# Nanobody mutations against a Rhodobacterales copper-binding protein

Target, a copper-binding protein from Rhodobacterales: MTISTRRQFLQLATGLLAAPALIRSAHAAGHVRLPVTIQNFAFAPADVELGAGDFVVFTNADGAPHTATANDGFFDSGRLNQGDSFEVRMTDAGEFTYFCQFHPNMTGVIRVT

Starting nanobody (numbered sequentially, not by an antibody scheme): QVQLQESGGGLVAAGGSLRLSCAASGNTSNIRVMGWYRQAPGKERELVASILSSGRTLYADSVKGRFTISRDNAKNTVYLAMASLKPEDTAVYYCAARAVYTDSSTGRKYQTGNYWGQGTQVTVSS

Co-folded model of the target and the binder:
């Protein structure tokens, strides 16, 4: 019976196409600037995927100050006041866990392929 | 512009110690991260240790307990104290720094790529 296999194939193809398209924006020079909003003492989205050469843009929407600081030292925004944004280009493939230095339980991960 | 100058490399017997120094000059007030990388022949460059402007440190698993990164803020200098050296630690050691600037047209902060030193050879003999 091949009917259910075709339905599964269509669902997988649709899901894969939708997920990559939703994460990436059609920005100049072919590289994505992926927004991460800092709000309610959290990074949103907290778990992101992108390609080498793409950017992450953090924006602090909280009244409290925050940082985006990689555990391995790859990036450190320093203090971001309300409304501040910080852009970093992710040039190396890998998994980059990060946190807020003022609120260490605020964490996220950037997965670069 | 940030310029980095390493010193302190050389030849040392296994089990010995060395201390690398990296002096930063130029526009140093915006440096957020300094660190040490190494590259052995035929291998990719790898992170050894980092120190953030906050003083937080990070070490590669291969050097934990043997290497210590530290900073003298007054001199804009970062050190790598290397103890219990092994032949596997033989490499060119590079100092690196990353800075954060504000784009004047957008107000957005951004992190630079690494500024690199020219490297210093460390050779550990048996």
């Amino acid at each position: 019976m091949t009917i259910s296999t075709r339905r599964q194939f269509l669902q997988l193809a649709t899901g894969l196409l939708a997920a990559p398209a939703l994460i990436r924006s059609a920005h100049a020079a072919g590289h994505v600037r992926l927004p991460v909003t800092i709000q309610n003492f959290a990074f949103a989205p907290a778990d992101v995927e992108l390609g080498a050469g793409d950017f992450v843009v953090f924006t602090n929407a909280d009244g409290a100050p925050h940082t985006a600081t990689a555990n391995d030292g790859f990036f450190d925004s320093g203090r971001l006041n309300q409304g501040d944004s910080f852009e970093v280009r992710m040039t190396d493939a890998g998994e980059f866990t990060y946190f807020c230095q003022f609120h260490p339980n605020m964490t996220g991960v950037i997965r670069v392929t | 512009q940030v310029q980095l100058q390493e010193s302190g490399g050389g030849l040392v017997a296994a089990g010995g110690s060395l201390r690398l120094s990296c002096a930063a000059s130029g526009n140093t007030s915006n440096i957020r991260v300094m660190g040490w990388y190494r590259q052995a022949p035929g291998k990719e460059r790898e992170l050894v240790a980092s120190i953030l402007s906050s003083g937080r440190t990070l070490y590669a698993d291969s050097v934990k307990g043997r290497f210590t990164i530290s900073r003298d803020n007054a001199k804009n200098t970062v050190y790598l104290a290397m103890a219990s050296l092994k032949p596997e630690d033989t490499a060119v050691y590079y100092c690196a720094a990353r800075a954060v600037y504000t784009d004047s047209s957008t107000g957005r902060k951004y992190q630079t790529g690494n500024y690199w030193g020219q490297g210093t050879q460390v050779t550990v003999s048996s």

All structures and outcomes here are computed predictions, and none has been checked by experiment.

## Design 1: Arg108→Lys

The likely effect of Arg108→Lys, in the binder's CDR3, is weaker binding. Arginine lies against target Val57, Ser85 and Glu87, hydrogen-bonding to Ser85 and forming a salt bridge with Glu87. Lysine keeps the salt bridge but loses the hydrogen bond and much of the packing, so charge alone seems not to replace the broad guanidinium group. The starting nanobody remains the incumbent, the best design so far and the base for the next.

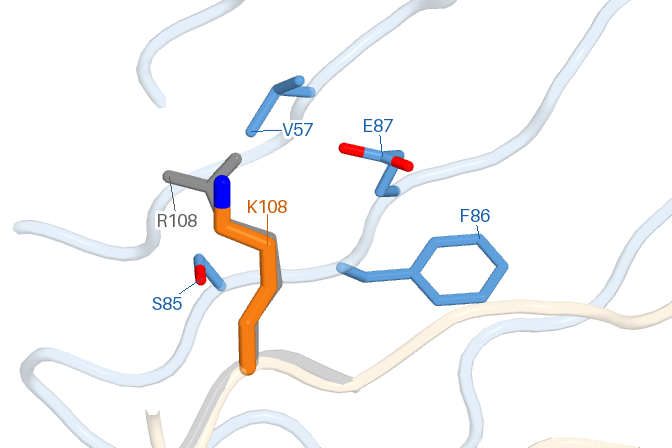
Arg108→Lys beside target Val57, Ser85 and Glu87, with the old side chain gray, the new one orange and target residues blue. Here and below, any dashes link polar atoms that lie close in one sampled model; the text follows the consensus of the predictions, so the two can differ.

## Design 2: Leu58→Arg + Tyr110→Pro

With Leu58→Arg + Tyr110→Pro, the complex is predicted to weaken sharply, and no reliable pose emerges. In the incumbent, CDR2's Leu58 rests on target Asn71 and Asp72, and CDR3's Tyr110 on target Glu87. Proline could distort the stretch where binder Lys109 and Gln111 pair with a target strand, backbone to backbone, but either mutation may be responsible. Neither is kept.

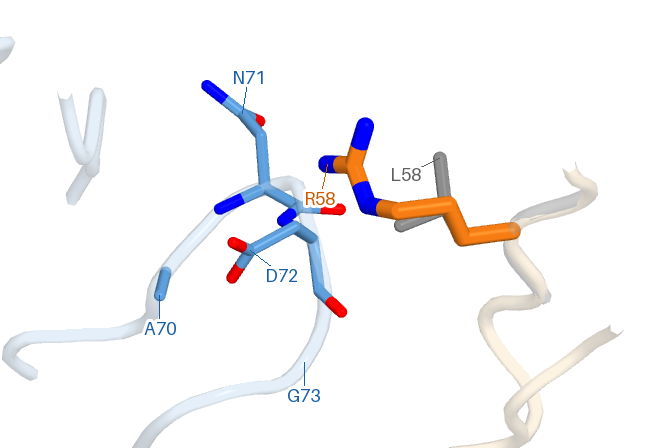
Leu58→Arg near target Asn71 and Asp72, with the variant laid onto the incumbent's pose.

## Design 3: Arg32→Tyr + Ser50→Thr

The interaction between the target and the Arg32→Tyr + Ser50→Thr variant is expected to suffer badly, leaving its placement uncertain. Arg32 in CDR1 only grazes target Asp76, Ser77 and Gly78, as Ser50 in CDR2 does target Asp72 and Gly73. Such light contacts do not explain the loss. Both mutations are dropped.

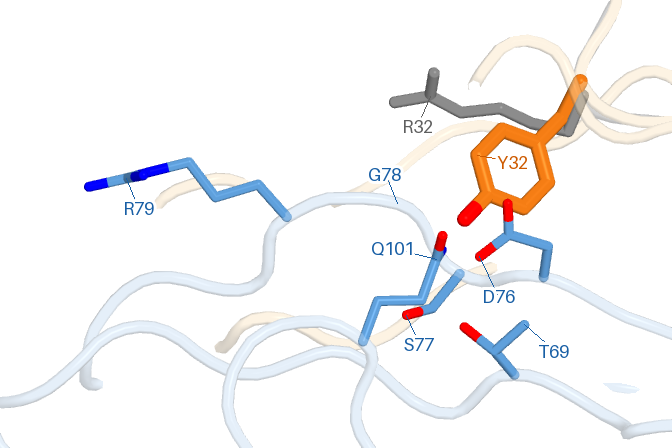
Arg32→Tyr near target Asp76, Ser77 and Gly78, with the variant superposed on the incumbent's pose.

## Design 4: Val33→Ala + Tyr110→His

The interface after Val33→Ala + Tyr110→His is plausibly less stable. CDR1's Val33 brushes target Gly73 and Asp76, while alanine reaches only Gly73. Histidine lies on target Glu87 as tyrosine does. Binder Gln111 gains a backbone hydrogen bond with target Arg89 but loses its bond to target Asp76, hinting at a looser hold on that loop. The incumbent stays.

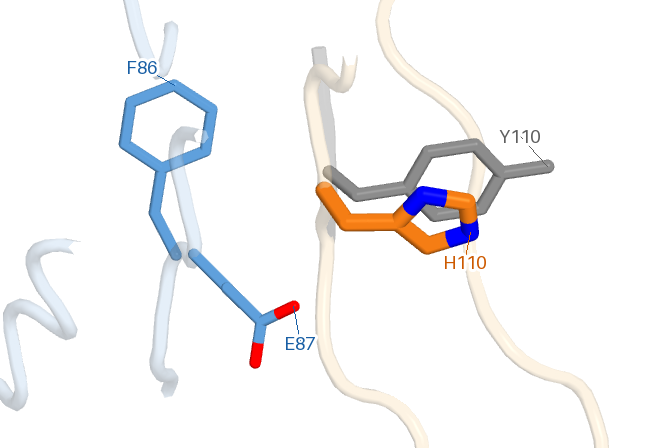
Tyr110→His beside target Phe86 and Glu87.

## Design 5: Ser54→Ala + Arg108→Lys

Following Ser54→Ala + Arg108→Lys, the binder is predicted to hold the target much less tightly. Ser54 in CDR2 hydrogen-bonds to target Gln101, which alanine's methyl group cannot do. Lys108 again keeps the salt bridge to target Glu87 without the bond to Ser85. Lysine alone costs less, suggesting that the serine hydroxyl matters in this pose. The pair is discarded.

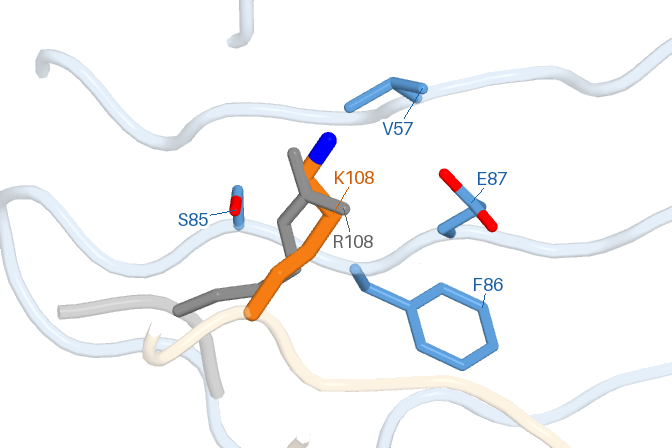
Arg108→Lys next to target Val57, Ser85 and Glu87.

## Design 6: Arg32→Leu + Val100→Tyr

Arg32→Leu + Val100→Tyr likely weakens binding. The nanobody adopts a different pose, with Leu32 against target Asn71, Asp72 and Gly73. Position 100 in CDR3 leaves target Phe86, a natural hydrophobic partner for valine, and lands on Asp72. The new contacts apparently do not repay those given up, and the incumbent stands.

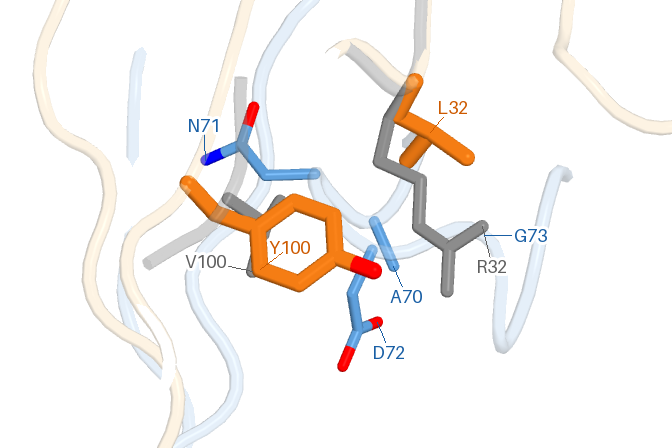
Arg32→Leu + Val100→Tyr near target Asn71, Asp72 and Gly73, with the old binder laid onto the new pose.

## Design 7: Arg32→Tyr + Val33→Lys

Owing to Arg32→Tyr + Val33→Lys, the modelled complex weakens greatly and has no dependable arrangement. Both original CDR1 residues lightly touch the target loop around Asp76. Tyr32 also appears in design 3 and may be the common problem, though it is never tried alone. Neither mutation carries forward.

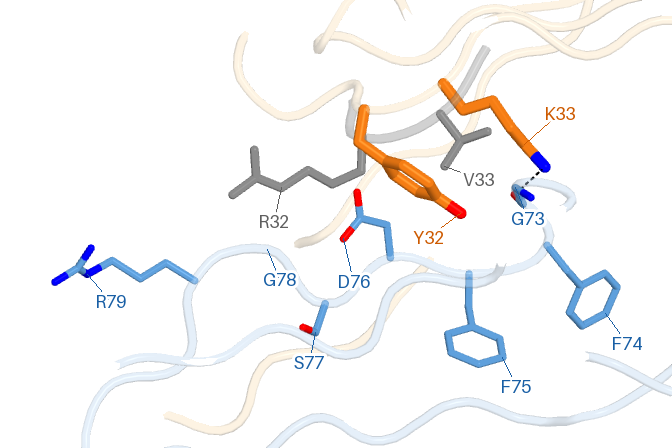
Arg32→Tyr + Val33→Lys beside the target loop from Gly73 to Arg79.

## Design 8: Ser54→Thr

The interaction between the target and the Ser54→Thr variant is predicted to be essentially unaffected. Threonine retains a hydroxyl and the hydrogen bond to target Gln101, and its extra methyl group adds no evident contact. The incumbent keeps its serine.

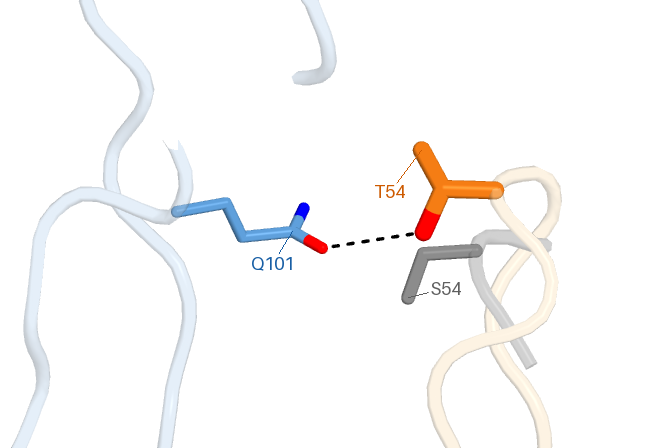
Ser54→Thr beside target Gln101.

## Design 9: Arg98→Val + Gln111→Leu

After Arg98→Val + Gln111→Leu, both in CDR3, the interface is plausibly far less stable, and the binder cannot be placed with confidence. Arg98 lies on target Phe74 and hydrogen-bonds to its backbone. Gln111 bonds to the backbone of target Phe74 and Asp76 while nestling against Phe75 and Phe86. Aliphatic side chains cannot make these hydrogen bonds, a likely cause of the loss, though each mutation's share is unknown. Both are rejected.

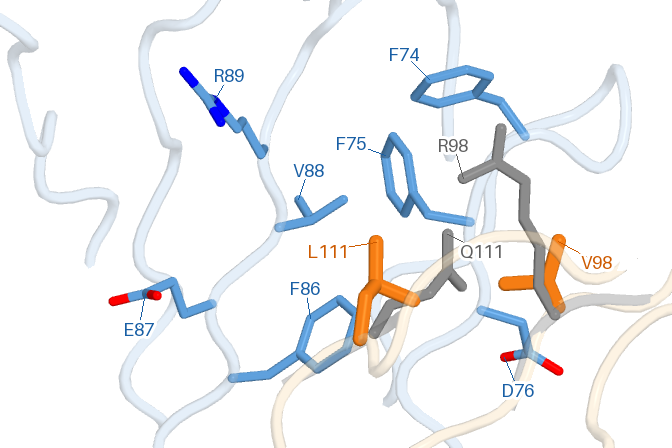
Gln111→Leu + Arg98→Val near target Phe74, Phe75, Asp76 and Phe86, with the variant overlaid on the incumbent's pose.

## Design 10: Val33→Pro + Arg56→Tyr

Following Val33→Pro + Arg56→Tyr, the binder is expected to bind less tightly. Pro33 sits more closely on target Asp76 than valine does. In CDR2, however, Arg56 lies on target Phe99, whereas tyrosine finds no lasting partner. Binder Arg108 also loses packing against target Val57 and Glu87. These losses may outweigh the gain, and the incumbent is unchanged.

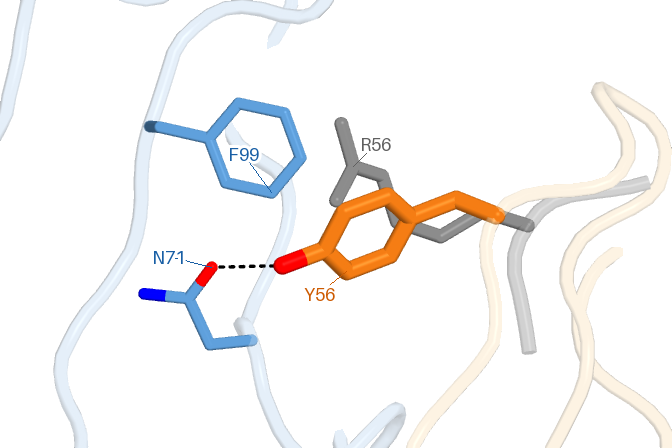
Arg56→Tyr near target Asn71 and Phe99.

## Design 11: Arg108→Phe

The likely effect of Arg108→Phe is that binding gets weaker. The ring covers target Val57, Ser85 and Glu87 and removes a like-charge approach to target Arg33, but it forms neither the salt bridge nor the hydrogen bond. Taken with the lysine result, this suggests the site rewards arginine's combination of charge, hydrogen bonding and flat surface. Arg108 stays.

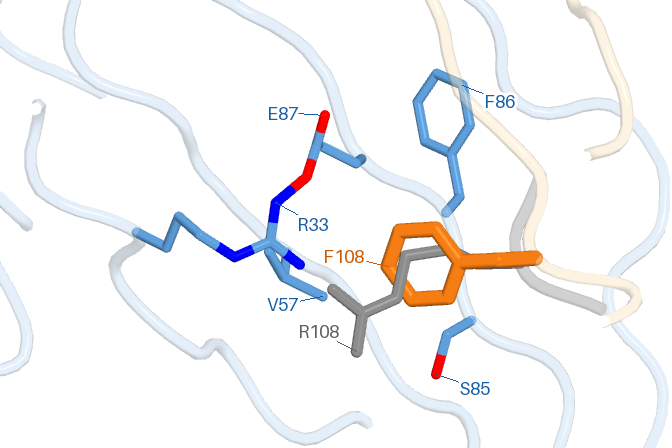
Arg108→Phe among target Arg33, Val57, Ser85 and Glu87.

## Design 12: Arg32→His + Val33→Ile

Owing to Arg32→His + Val33→Ile, the complex is predicted to strengthen. Glancing CDR1 contacts become definite ones: His32 hydrogen-bonds to the backbone of target Asp76, and the longer Ile33 packs against target Phe75 and Asp76.

The pose shifts, bringing binder framework residues Tyr37 and Leu47 onto the target loop at Asp72 and Gly73, while binder Arg56 leaves target Phe99 and binder Val100 leaves target Phe86. A closer fit to the loop probably accounts for the gain, which belongs to the pair jointly. This design becomes the incumbent.

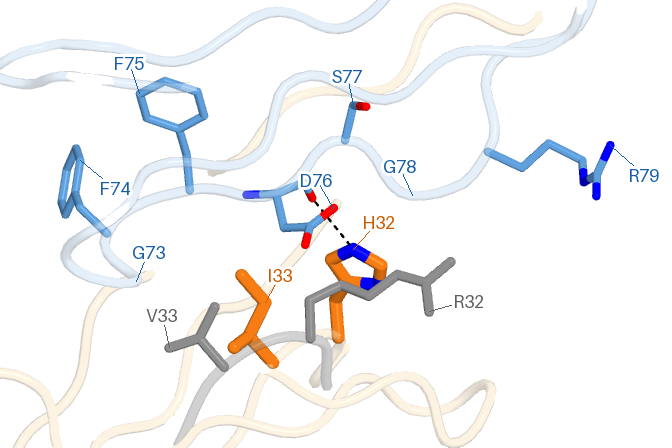
Val33→Ile + Arg32→His beside target Gly73, Phe75 and Asp76.

## Design 13: Arg56→Glu

The interaction between the target and the Arg56→Glu variant is predicted to suffer heavily. In the new incumbent, Arg56 rests on target Gln101 and Phe102, despite the like charge of target Arg79 nearby. Glutamate might seem a better match, yet it makes no sustained contact. The pose moves, and binder His32 loses its bond to target Asp76. Arginine's reach and packing appear to matter more than the repulsion, and it is retained.

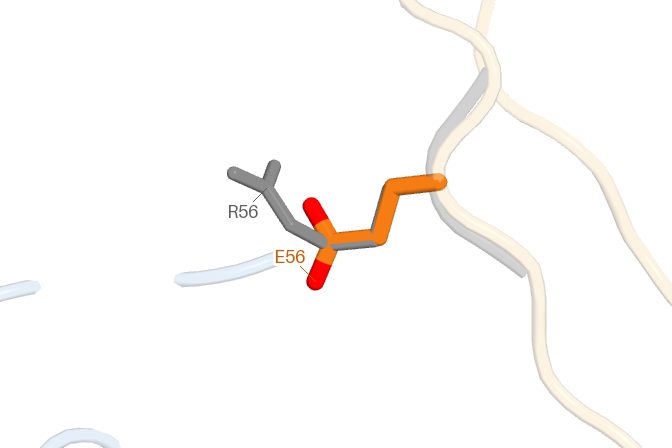
Arg56→Glu with the old binder laid onto the new pose, where no target residue is close enough to be drawn.

## Design 14: His32→Glu + Leu52→Ile

The interface after His32→Glu + Leu52→Ile is plausibly much less stable, with no trustworthy pose. His32 and CDR2's Leu52 both contact target Asp76. Glutamate could repel that aspartate, and isoleucine's branching could spoil the packing, but the effects cannot be separated. The incumbent holds.

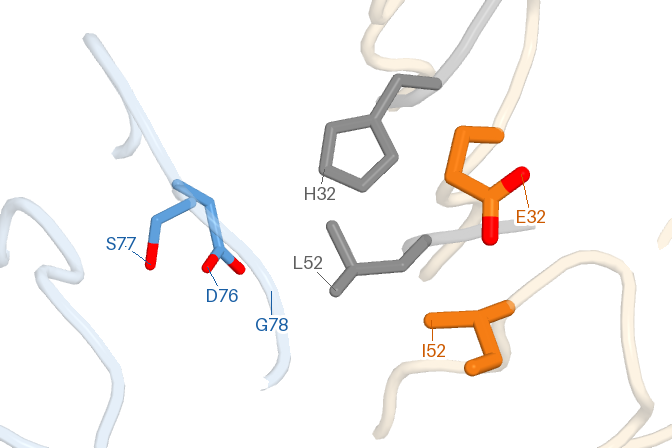
His32→Glu + Leu52→Ile near target Asp76, Ser77 and Gly78.

## Design 15: Arg56→His

Following Arg56→His, the binder is expected to grip the target far less tightly. The shorter histidine only skims target Phe102, and binder Thr57 loses its backbone hydrogen bond to target Gln101. Like tyrosine and glutamate, histidine seems unable to reproduce the packing of a long, flexible arginine. It is not kept.

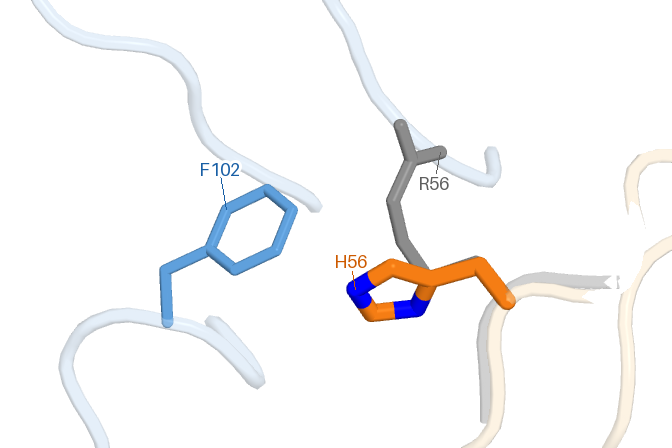
Arg56→His near target Phe102, with the old binder superposed on the new pose.

## Design 16: Ile33→Phe + Tyr110→Phe

Ile33→Phe + Tyr110→Phe likely makes binding much weaker. Phe110 preserves the packing on target Glu87. Phe33, though, gives up isoleucine's contacts with target Phe75 and Asp76 and just brushes Gly73, which binder Leu47 no longer packs against. This points to a poor fit for the ring at position 33, without isolating it. Both mutations are set aside.

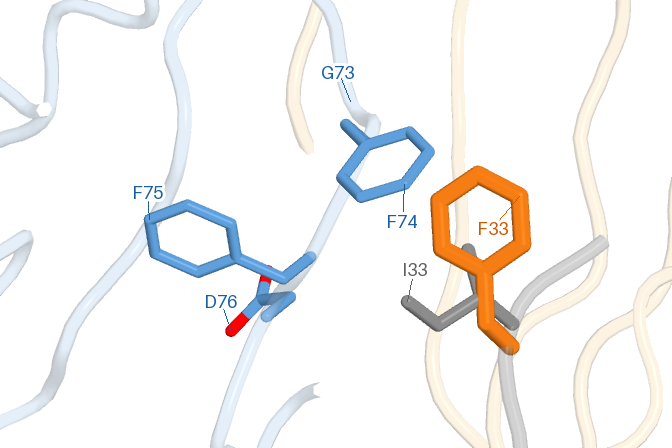
Ile33→Phe beside target Gly73, Phe75 and Asp76.

## Design 17: Ser54→Glu + Asn114→Pro

With Ser54→Glu + Asn114→Pro, the modelled complex strengthens. In CDR3, Asn114 hardly reaches target Phe74, whereas proline's nonpolar ring settles against it. Ser54 has no steady partner in the incumbent's pose, and glutamate there brings a like charge near target Asp76, so the contacts show no direct benefit from it.

Binder His32 now bonds to the side chain of target Asp76 instead of its backbone, and binder Val100 regains target Phe86. Proline's packing is a plausible contributor, but neither mutation is tried alone. Both enter the new incumbent.

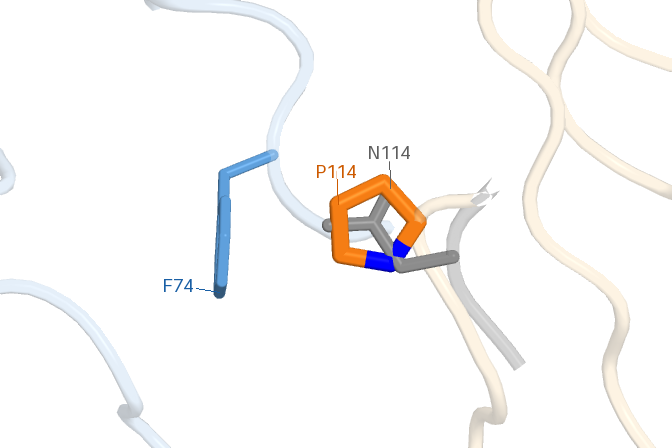
Asn114→Pro beside target Phe74.

## Design 18: Leu58→Phe

The interaction between the target and the Leu58→Phe variant is predicted to benefit. In the incumbent, leucine only skirts target Ala70, Asn71 and Gly73. Phenylalanine spreads across target Asn71, Asp72, Gly73 and Phe99, probably filling space that leucine leaves open. Binder Arg56 returns to target Phe99, and binder Ser50 replaces Tyr37 in bonding to the backbone of target Asp72. The mutation is kept.

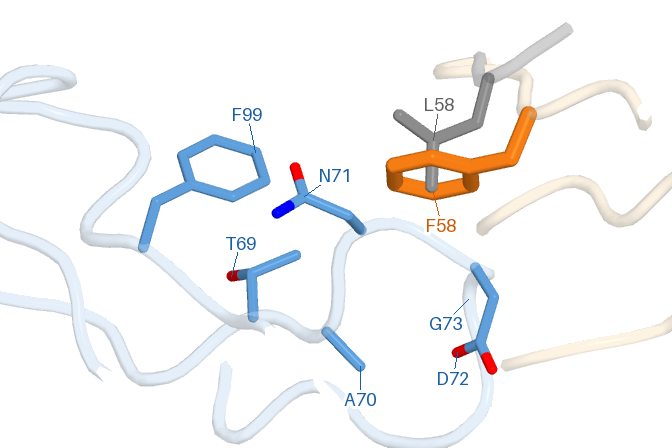
Leu58→Phe against target Asn71, Asp72, Gly73 and Phe99.

## The resulting nanobody

The best design overall is design 18: QVQLQESGGGLVAAGGSLRLSCAASGNTSNIHIMGWYRQAPGKERELVASILSEGRTFYADSVKGRFTISRDNAKNTVYLAMASLKPEDTAVYYCAARAVYTDSSTGRKYQTGPYWGQGTQVTVSS

It carries Arg32→His, Val33→Ile, Ser54→Glu, Leu58→Phe and Asn114→Pro. Its interface is modelled with confidence, and it is predicted to bind far better than the starting nanobody.

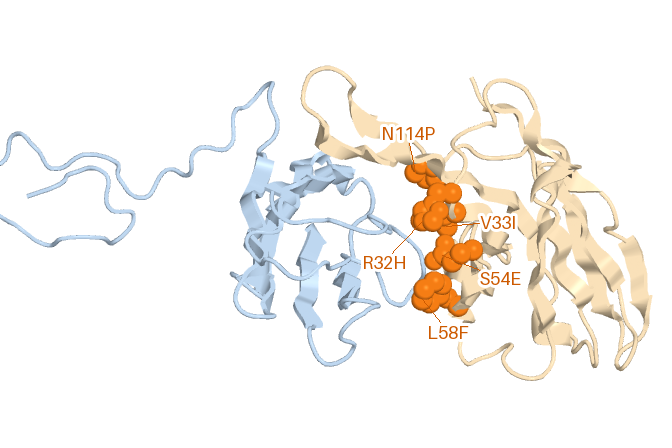
The whole final complex, with the target pale blue, the binder pale orange and the side chains that differ from the start as orange spheres.

## What the target wants from a binder

The predictions favor a binder that grips both the target loop from Asn71 to Arg79 and the strand from Ser85 to Val88. In CDR3, binder Lys109 and Gln111 pair with the strand through their backbones and also hydrogen-bond to the loop's backbone. Arg98 bonds to the backbone of target Phe74, and Arg108 supplies charge and hydrogen bonding at target Glu87 and Ser85.

Around this core, the favored binder has histidine at 32 to bond with target Asp76, a medium aliphatic side chain at 33 against target Phe75, and leucine at 52 on target Asp76. A long arginine at 56 and an aromatic ring at 58 cover the patch around target Phe99. Pro114 and Glu54 are supported only as a pair.

The predictions argue most clearly against replacing Arg56 or Arg108, where single mutations carry a cost. On the weaker evidence of paired mutations, they also disfavor tyrosine or glutamate at 32, lysine or phenylalanine at 33, proline at 110, and nonpolar side chains at 98 and 111.